Editing a minibinder against a plant histidine-containing phosphotransfer protein

The starting design is an 86-residue minibinder whose first helix lies along a largely helical face of the target, with a second helix adding contacts alongside. The target is a histidine-containing phosphotransfer protein from flowering plants (Mesangiospermae), or possibly one domain of it.

Target sequence: MKKSLFDQGYLDEQFYQLEELQDEVSPNFVEEVVTLFFRDSTRLVTNIDQALEKRPQDFRKLDACMHQLKVSASSIGAAKMKNECTSFKEFCGKESLEGCIRSFQKLKKEHSTLRTKLENYFQLLRQVGPVEKAVRSGK

Starting design: PSPAELRRRRLERQLTKATLRFQIVATIYGSLAKAVAQAIADVDDGDDPEEAAAQQAKDMRDLAEGKELRDFHEEQIKIVIALLNQ

A model of the two together, with the target as the first chain:
């Protein structure tokens, strides 16, 4: 499942870095960070949804909100979302409302898909057994 | 390497990890704090749903003060110190 997420471009190497940081000091780090990311990204998606409804359009505000989402997506290795954030920001620069709306619809789909895939991944990890005790000798 | 040197290397590795965890978490908490601040600035209606509004207001104050990030980092350092004293 994780290899498929990498091969299909949903995740990049930064996600592997998260997994390397999970150990006995922080045994649930990956799931906790991903949970925090969806808490953040869901708020940002709502803010952008509301900003897209306002007239006249404030493309500077739309760009700033999407930049925040791009930075957060990058920090967990959400590669497809990061790419869609970039596309949206390009349409903001062109002041293309139609382009922003189309890009945002794709982004919402990628956001929902990533959430489902990661929820399934964590559920599988819990069935295999605890990862909180990484067996590594300090010798 | 001596047992003391192995313990020292373990400490250095764990402190490095705690720093990297902090950087990732700080990035996302920073984004969340800005997103919540934007939501507060956009609210015209002071009559949010009862208890959900009260919890949201508390969360907004905690995020603005950086409490969640500090609590996360302090807990990480506390655990590292405890492991060293075993």
């Amino acid at each position: 499942m994780k290899k498929s997420l990498f091969d299909q471009g949903y995740l990049d190497e930064q996600f592997y870095q998260l997994e390397e940081l999970q150990d006995e000091v922080s045994p649930n780090f990956v799931e906790e960070v991903v949970t925090l990311f969806f808490r953040d990204s869901t708020r940002l998606v709502t803010n952008i949804d509301q900003a897209l409804e306002k007239r006249p359009q404030d493309f500077r505000k739309l760009d700033a909100c999407m930049h925040q989402l791009k930075v957060s997506a990058s920090s967990i290795g959400a590669a497809k979302m990061k790419n869609e954030c970039t596309s949206f920001k390009e349409f903001c620069g062109k002041e293309s409302l139609e382009g922003c709306i189309r890009s945002f619809q794709k982004l919402k789909k990628e956001h929902s898909t990533l959430r489902t895939k990661l929820e399934n991944y964590f559920q599988l990890l819990r069935q295999v057994g605890p990862v909180e005790k990484a067996v590594r000798s300090g010798k | 390497p001596s047992p003391a040197e192995l313990r020292r290397r373990r400490l250095e590795r764990q402190l490095t990890k705690a720093t990297l965890r902090f950087q990732i978490v700080a990035t996302i908490y920073g984004s969340l704090a800005k997103a919540v601040a934007q939501a507060i600035a956009d609210v015209d209606d002071g009559d949010d749903p009862e208890e959900a509004a009260a919890q949201q207001a508390k969360d907004m104050r905690d995020l603005a003060e950086g409490k969640e990030l500090r609590d996360f980092h302090e807990e990480q350092i506390k655990i590292v110190i405890a492991l060293l004293n075993q």

All structures and binding changes here come from a computational model, and none is measured.

On the first helix, binder Lys17 and Arg21 pair with target Asp23, and Leu20 and Ile24 meet target Leu21 and Leu18, respectively. Binder Ile28 rests against target Leu36, Phe37 and Asp40, Ser31 hydrogen-bonds to target Asp40 and Ser72, and Leu32 lies beside target Arg39. Each candidate is compared with the reference, the best design so far. Edits always refer to binder residues.

1. What does I28L/L32E do to the starting design? Result: predicted binding is greatly improved. Leu28 keeps target Leu36 and Phe37, and trades Asp40 for Val33 and Ser72. Glu32 forms salt bridges with target Arg39 and Arg43. A better-fitting hydrophobic side chain and complementary charge could each help, but their effects are not separated. This candidate becomes the reference.

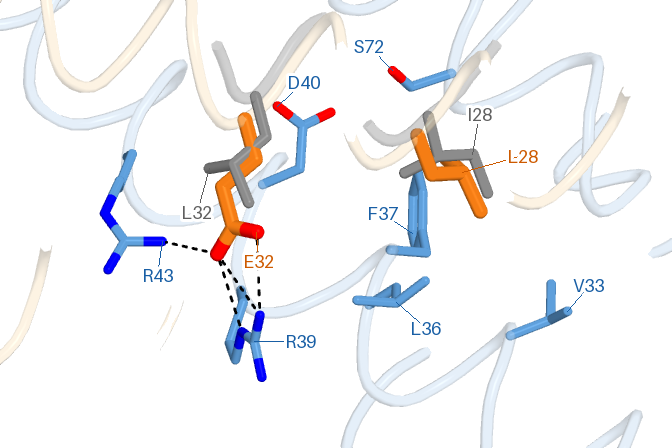
I28L/L32E near target Val33, Leu36, Phe37, Arg39, Asp40, Arg43 and Ser72, with old side chains gray, new ones orange and target residues blue. Only one of the repeated predictions is pictured each time, with dashes for its possible hydrogen bonds; some don't hold up in repeat predictions, and the text doesn't count them.

2. How does L28Y/L69F compare? Result: predicted binding is about unchanged. Tyr28 gives up target Val33 but hydrogen-bonds to Ser75 and the Ser72 backbone, while binder Ser31 loses its bonds to target Gln68. On the second helix, Phe69 meets target Glu32 and Leu36 as leucine did. Gains and losses may cancel, and the reference stays.

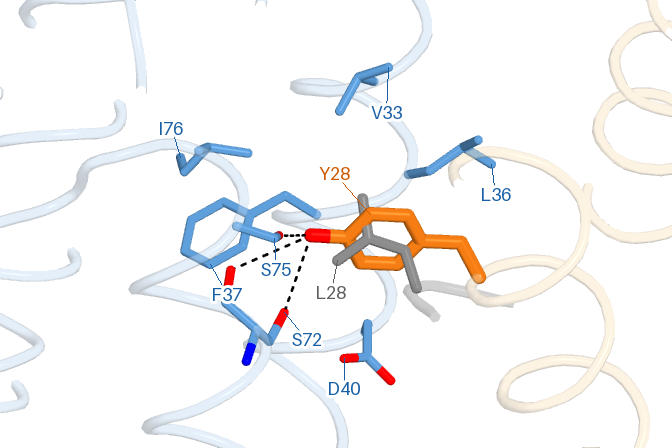
L28Y among target Val33, Leu36, Phe37, Asp40, Ser72, Ser75 and Ile76.

3. What follows from E32W/D42W/D62Q? Result: the modelled interface deteriorates sharply, and the edits are dropped. Trp32 still touches target Arg39 and Arg43 but cannot form salt bridges. Trp42 replaces an ion pair with target Lys61 by packing, and second-helix Gln62 loses aspartate's hold on the arginines. Removing so much negative charge opposite basic residues may be costly, though bulk could also matter.

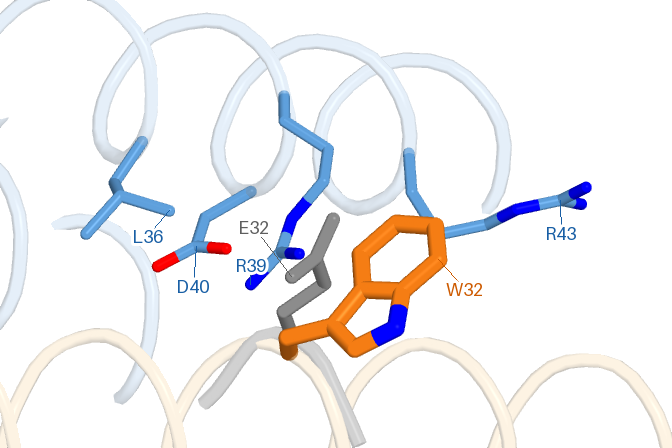
E32W beside target Leu36, Arg39, Asp40 and Arg43.

4. What is the effect of K34A/E74A? Result: the modelled interface is about as good as before. Ala34 no longer reaches target Gln68, and position 74 has no lasting contact with either side chain. Lysine's contact thus appears dispensable. The reference is kept.

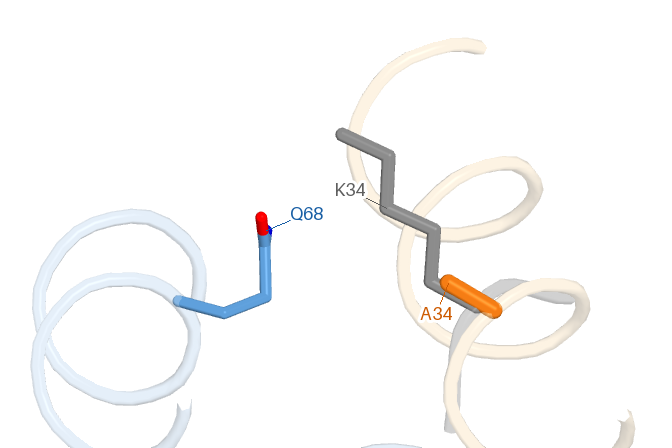
K34A next to target Gln68.

5. How does L28D/A39I/G66N fare? Result: this candidate is predicted to bind far more weakly and is discarded. The binder sits differently, with Asp28 detached from target Val33, Leu36 and Phe37. Ile39 loses alanine's slight contact with target Asn47, and Asn66 only grazes target Asp40 and Arg43. A carboxylate in a hydrophobic patch is a plausible cause, although the other edits also enlarge small residues near the target.

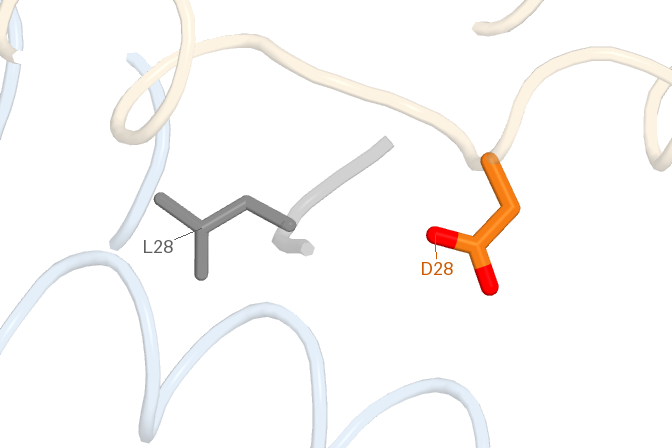
L28D with the old binder laid onto the new pose, where no target residue is near enough to draw.

6. What happens with E32F/D62N? Result: predicted binding is greatly reduced, so the reference stands. Phe32 lies against target Arg39, Asp40 and Arg43 without glutamate's salt bridges, and Asn62 loses aspartate's contacts with the arginines. As in candidate 3, an aromatic ring at 32 accompanies an amide at 62, so neither can be blamed alone.

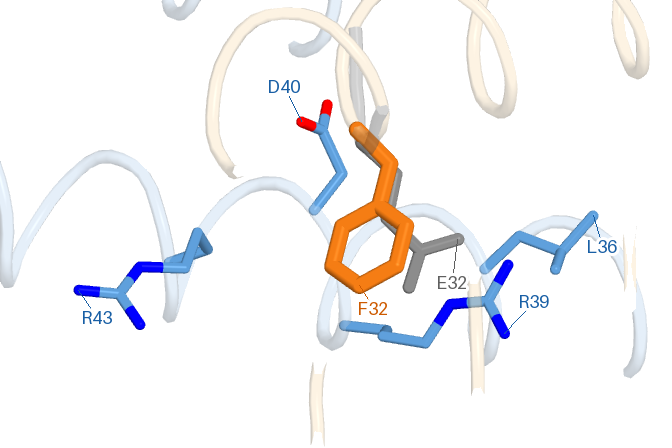
E32F beside target Leu36, Arg39, Asp40 and Arg43.

7. Where does E32L/A52V/D62F lead? Result: the candidate is predicted to bind more tightly and becomes the reference. Leu32, the original residue, touches target Asp40 and keeps the backbone hydrogen bond to it. Phe62 lies against target Arg39, binder Ala39 and Gln55 gain contact with target Arg43, and Val52 stays off the interface. Salt bridges from 32 and 62 are evidently not essential. An aromatic face against arginine may compensate, though no edit is isolated.

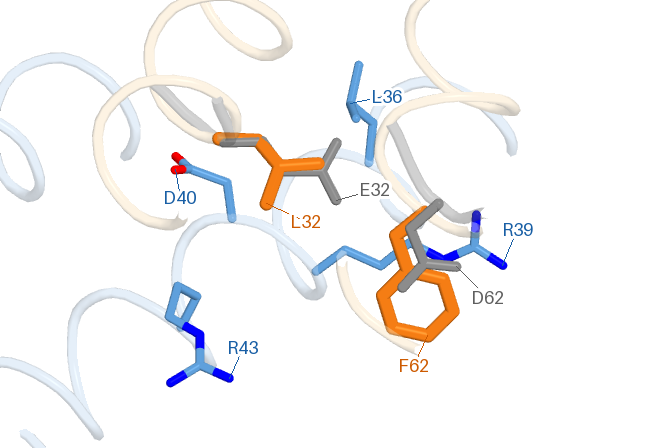
E32L/D62F near target Leu36, Arg39, Asp40 and Arg43.

8. What does K34A/F62N/E74R change? Result: predicted binding holds roughly level, and the reference remains. Asn62 stays against target Arg39 and adds a hydrogen bond, perhaps making up for the missing ring. Ala34 again lets go of target Gln68, and position 74 remains away from the target.

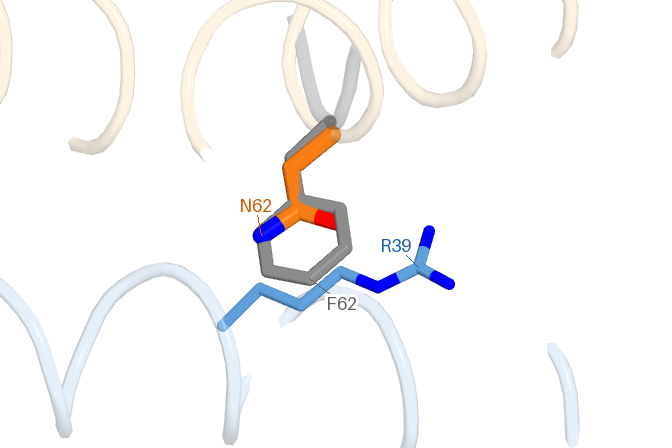
F62N next to target Arg39.

9. And Q55E/F62N? Result: the modelled interface deteriorates greatly, and neither edit is kept. On the second helix, Glu55 loses glutamine's contact with target Arg43. This time Asn62 leaves target Arg39, as does binder Glu65. Since candidate 8 tolerates Asn62, suspicion falls on Glu55 or the combination. The contacts do not explain why an acid fares poorly near arginine.

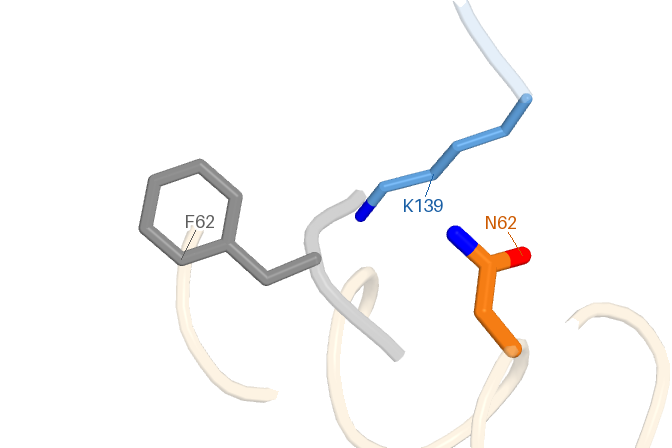
F62N with the old binder laid onto the new pose and target Lys139 drawn.

10. How does K34A/H73Q/I79E perform? Result: there is no appreciable change in predicted binding. Gln73 exchanges histidine's contact with target Phe29 for a hydrogen bond to Ser26, while binder Val25 moves against Phe29, possibly compensating. Ala34 loses target Gln68, and position 79 makes no lasting contact before or after. The reference stays.

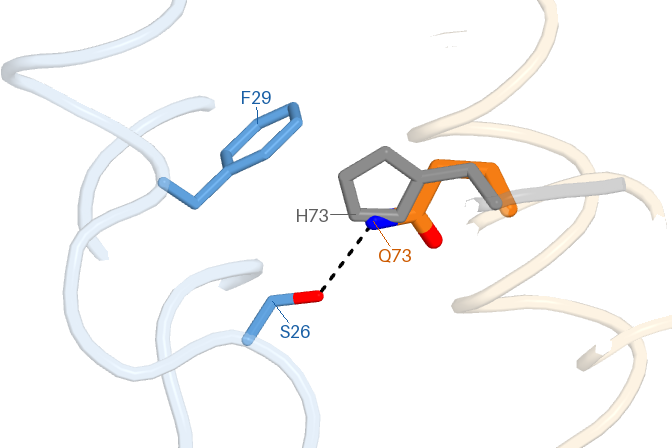
H73Q near target Ser26 and Phe29.

11. What comes of D44I/Q55E/F62R? Result: much weaker binding is predicted, and the edits are set aside. Ile44, in the binder's loop, forfeits a salt bridge with target Lys54. Glu55 again loses target Arg43, and Arg62 brings positive charge close to target Arg39. Repulsion and lost contacts may both contribute.

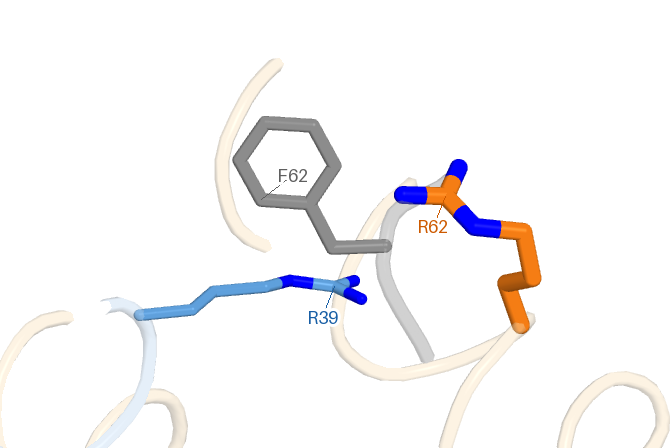
F62R by target Arg39, with the old binder laid onto the new pose.

12. What does K17L/E65K/L69W do? Result: predicted binding is essentially unchanged. Leu17 and Lys65 give up salt bridges with target Asp23 and Arg39, respectively, while Trp69 extends from target Glu32 to Thr35 and Leu36. Either those ion pairs contribute little or the broader packing offsets their loss. The reference is retained.

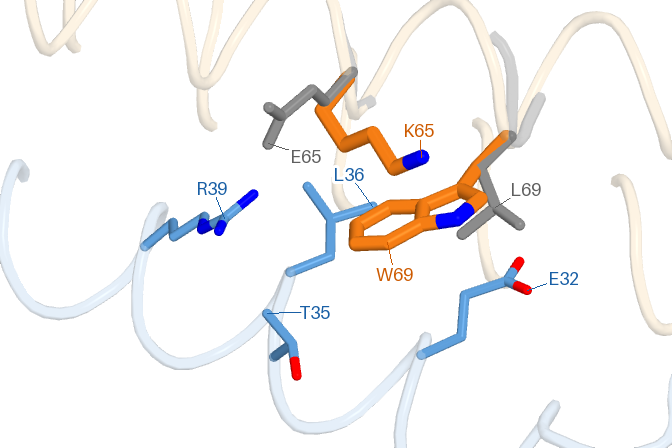
L69W/E65K near target Glu32, Thr35, Leu36 and Arg39.

13. How does F62K/H73Y compare? Result: the modelled interface neither improves nor deteriorates noticeably, leaving the reference in place. Lys62 lies along target Arg39 despite its charge, so a cation here is not necessarily harmful. Tyr73 keeps target Phe29, reaches Ser26 and hydrogen-bonds to Glu32. These additions may balance losses such as binder Gln55's contact with target Arg43.

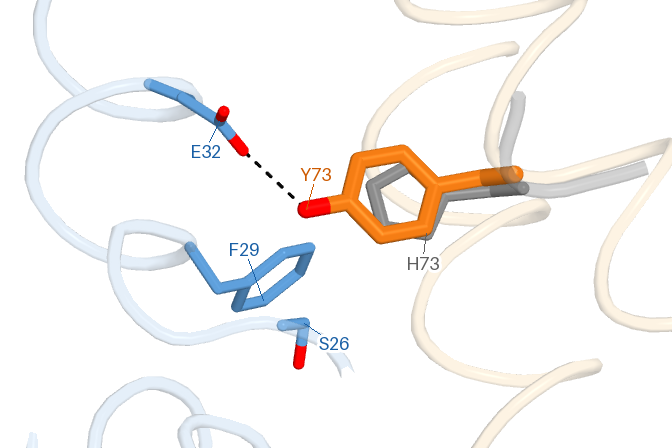
H73Y near target Ser26, Phe29 and Glu32.

14. What is the outcome of L20I/T27Q/F62N? Result: predicted binding is strongly reduced, and the candidate is dropped. Ile20 keeps target Leu21, and Gln27 presses against target Val71, which threonine only brushed, and hydrogen-bonds to Ser75. However, the binder slips: Asn62 leaves target Arg39, Ser31 loses bonds to target Gln68 and Ser72, and Leu32 loses its backbone bond to target Asp40. The longer side chain at 27 may displace the helix, but it is not tested alone.

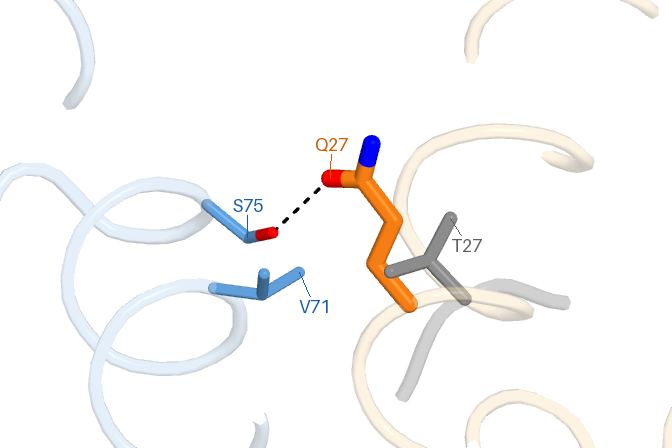
T27Q beside target Val71 and Ser75.

15. What about K17R/V25L? Result: the candidate is predicted to bind about as tightly as the reference, which stays. Arg17 keeps the salt bridge to target Asp23 and adds hydrogen bonds to the backbone of Glu20 and Leu21. Leu25 settles against target Phe29 and Val33, which valine only grazed, but binder His73 loses Phe29. The added contacts bring no clear net gain.

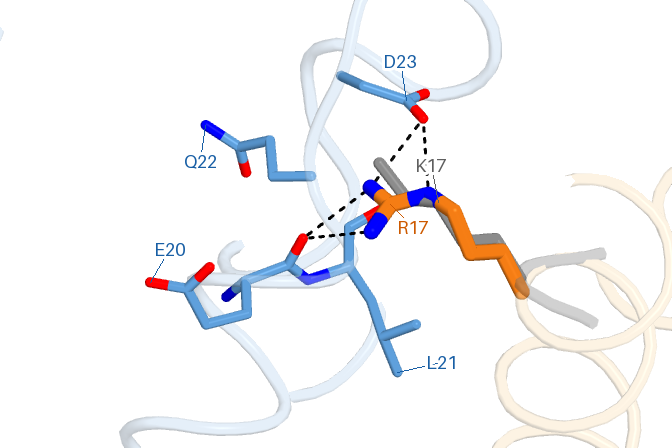
K17R near target Glu20, Leu21, Gln22 and Asp23.

16. What effect does Q38E/F62W have? Result: predicted binding shows little change. Glu38 loses glutamine's hydrogen bond to target Gln68 and only skims Asn47 and Cys65. Trp62 rests against target Arg39 as phenylalanine does, suggesting that either ring suits the site. Neither edit is carried forward.

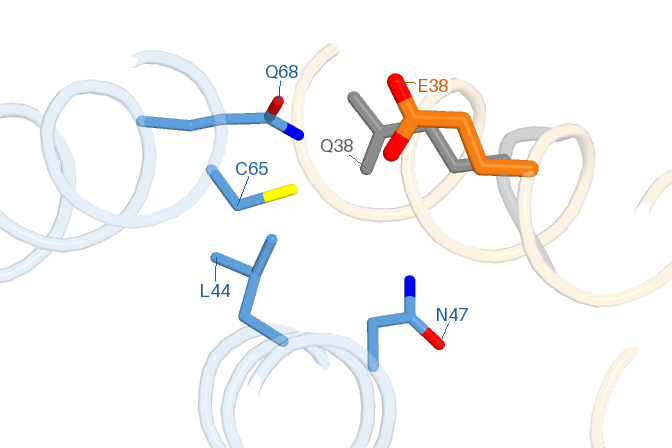
Q38E near target Leu44, Asn47, Cys65 and Gln68.

17. How does V25L/Q55M/E65D fare? Result: the modelled interface remains comparable, and the reference holds. Leu25 again meets target Phe29 and Val33 as binder His73 leaves Phe29. Met55 preserves contact with target Arg43, and Asp65 preserves the salt bridge to target Arg39. Position 55 seems to accept a long neutral side chain, polar or not.

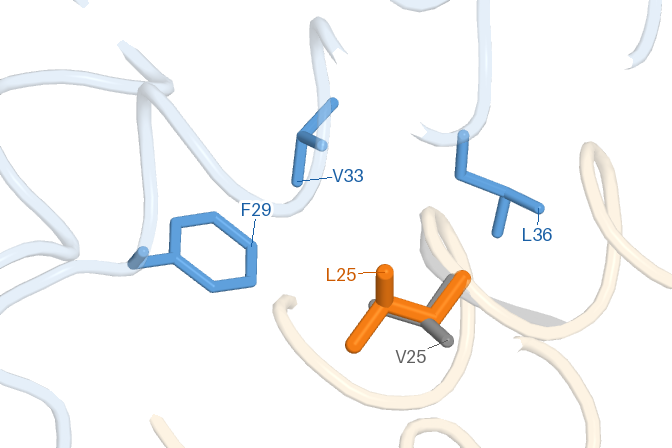
V25L near target Phe29, Val33 and Leu36.

18. What does I24P/L32D/F62H do? Result: predicted binding is greatly reduced, and the edits are discarded. The model cannot place the binder reliably, so the new contacts are unknown. Proline may disrupt the first helix where isoleucine met target Leu18 and Val33, and Asp32 could repel target Asp40, although Glu32 is tolerated in candidate 1. His62 replaces the ring that lay against target Arg39, with uncertain effect.

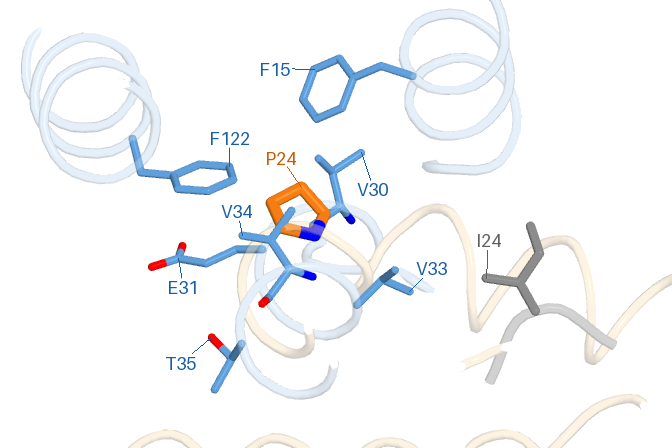
I24P laid onto the earlier design's pose, near target Phe15, Val30, Glu31, Val33, Val34, Thr35 and Phe122.

The best design overall is candidate 7, which differs from the start by I28L/A52V/D62F. It is predicted to bind far more tightly than the starting design, and its interface is modelled with confidence.

Final design: PSPAELRRRRLERQLTKATLRFQIVATLYGSLAKAVAQAIADVDDGDDPEEVAAQQAKDMRFLAEGKELRDFHEEQIKIVIALLNQ

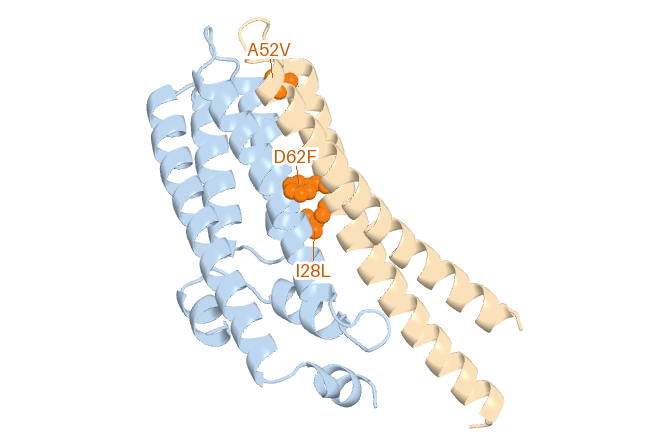
The whole final complex, with the target pale blue, the binder pale orange and side chains that differ from the start as orange spheres.

The predictions favor an intact first helix with a hydrophobic middle: binder Leu20 and Ile24 against target Leu21, Leu18 and Val33, and Leu28 against target Leu36 and Phe37. Tyrosine is also tolerated at 28. Next to this patch, they favor a small hydrogen-bonding Ser31 facing target Asp40, Gln68 and Ser72, and leucine or glutamate at 32.

Around target Arg39 and Arg43, the favored arrangement has phenylalanine or tryptophan at binder position 62, glutamine or methionine at 55, and an acid at 59. Lysine at 62 is tolerated, while asparagine is unreliable. Toward the ends of the first helix, binder Arg21 pairs with target Asp23, and Asp42 and Asp44 with target Lys61 and Lys54. Binder positions 17, 25, 34, 38, 65, 69, 73, 74 and 79 accept substitutions with little predicted change.

The predictions disfavor candidates with proline at 24, glutamine at 27, aspartate at 28 or 32, an aromatic ring at 32, glutamate at 55, arginine at 62, or a hydrophobic residue replacing Asp42 or Asp44. Each of these appears only alongside other edits, so its individual cost remains an inference.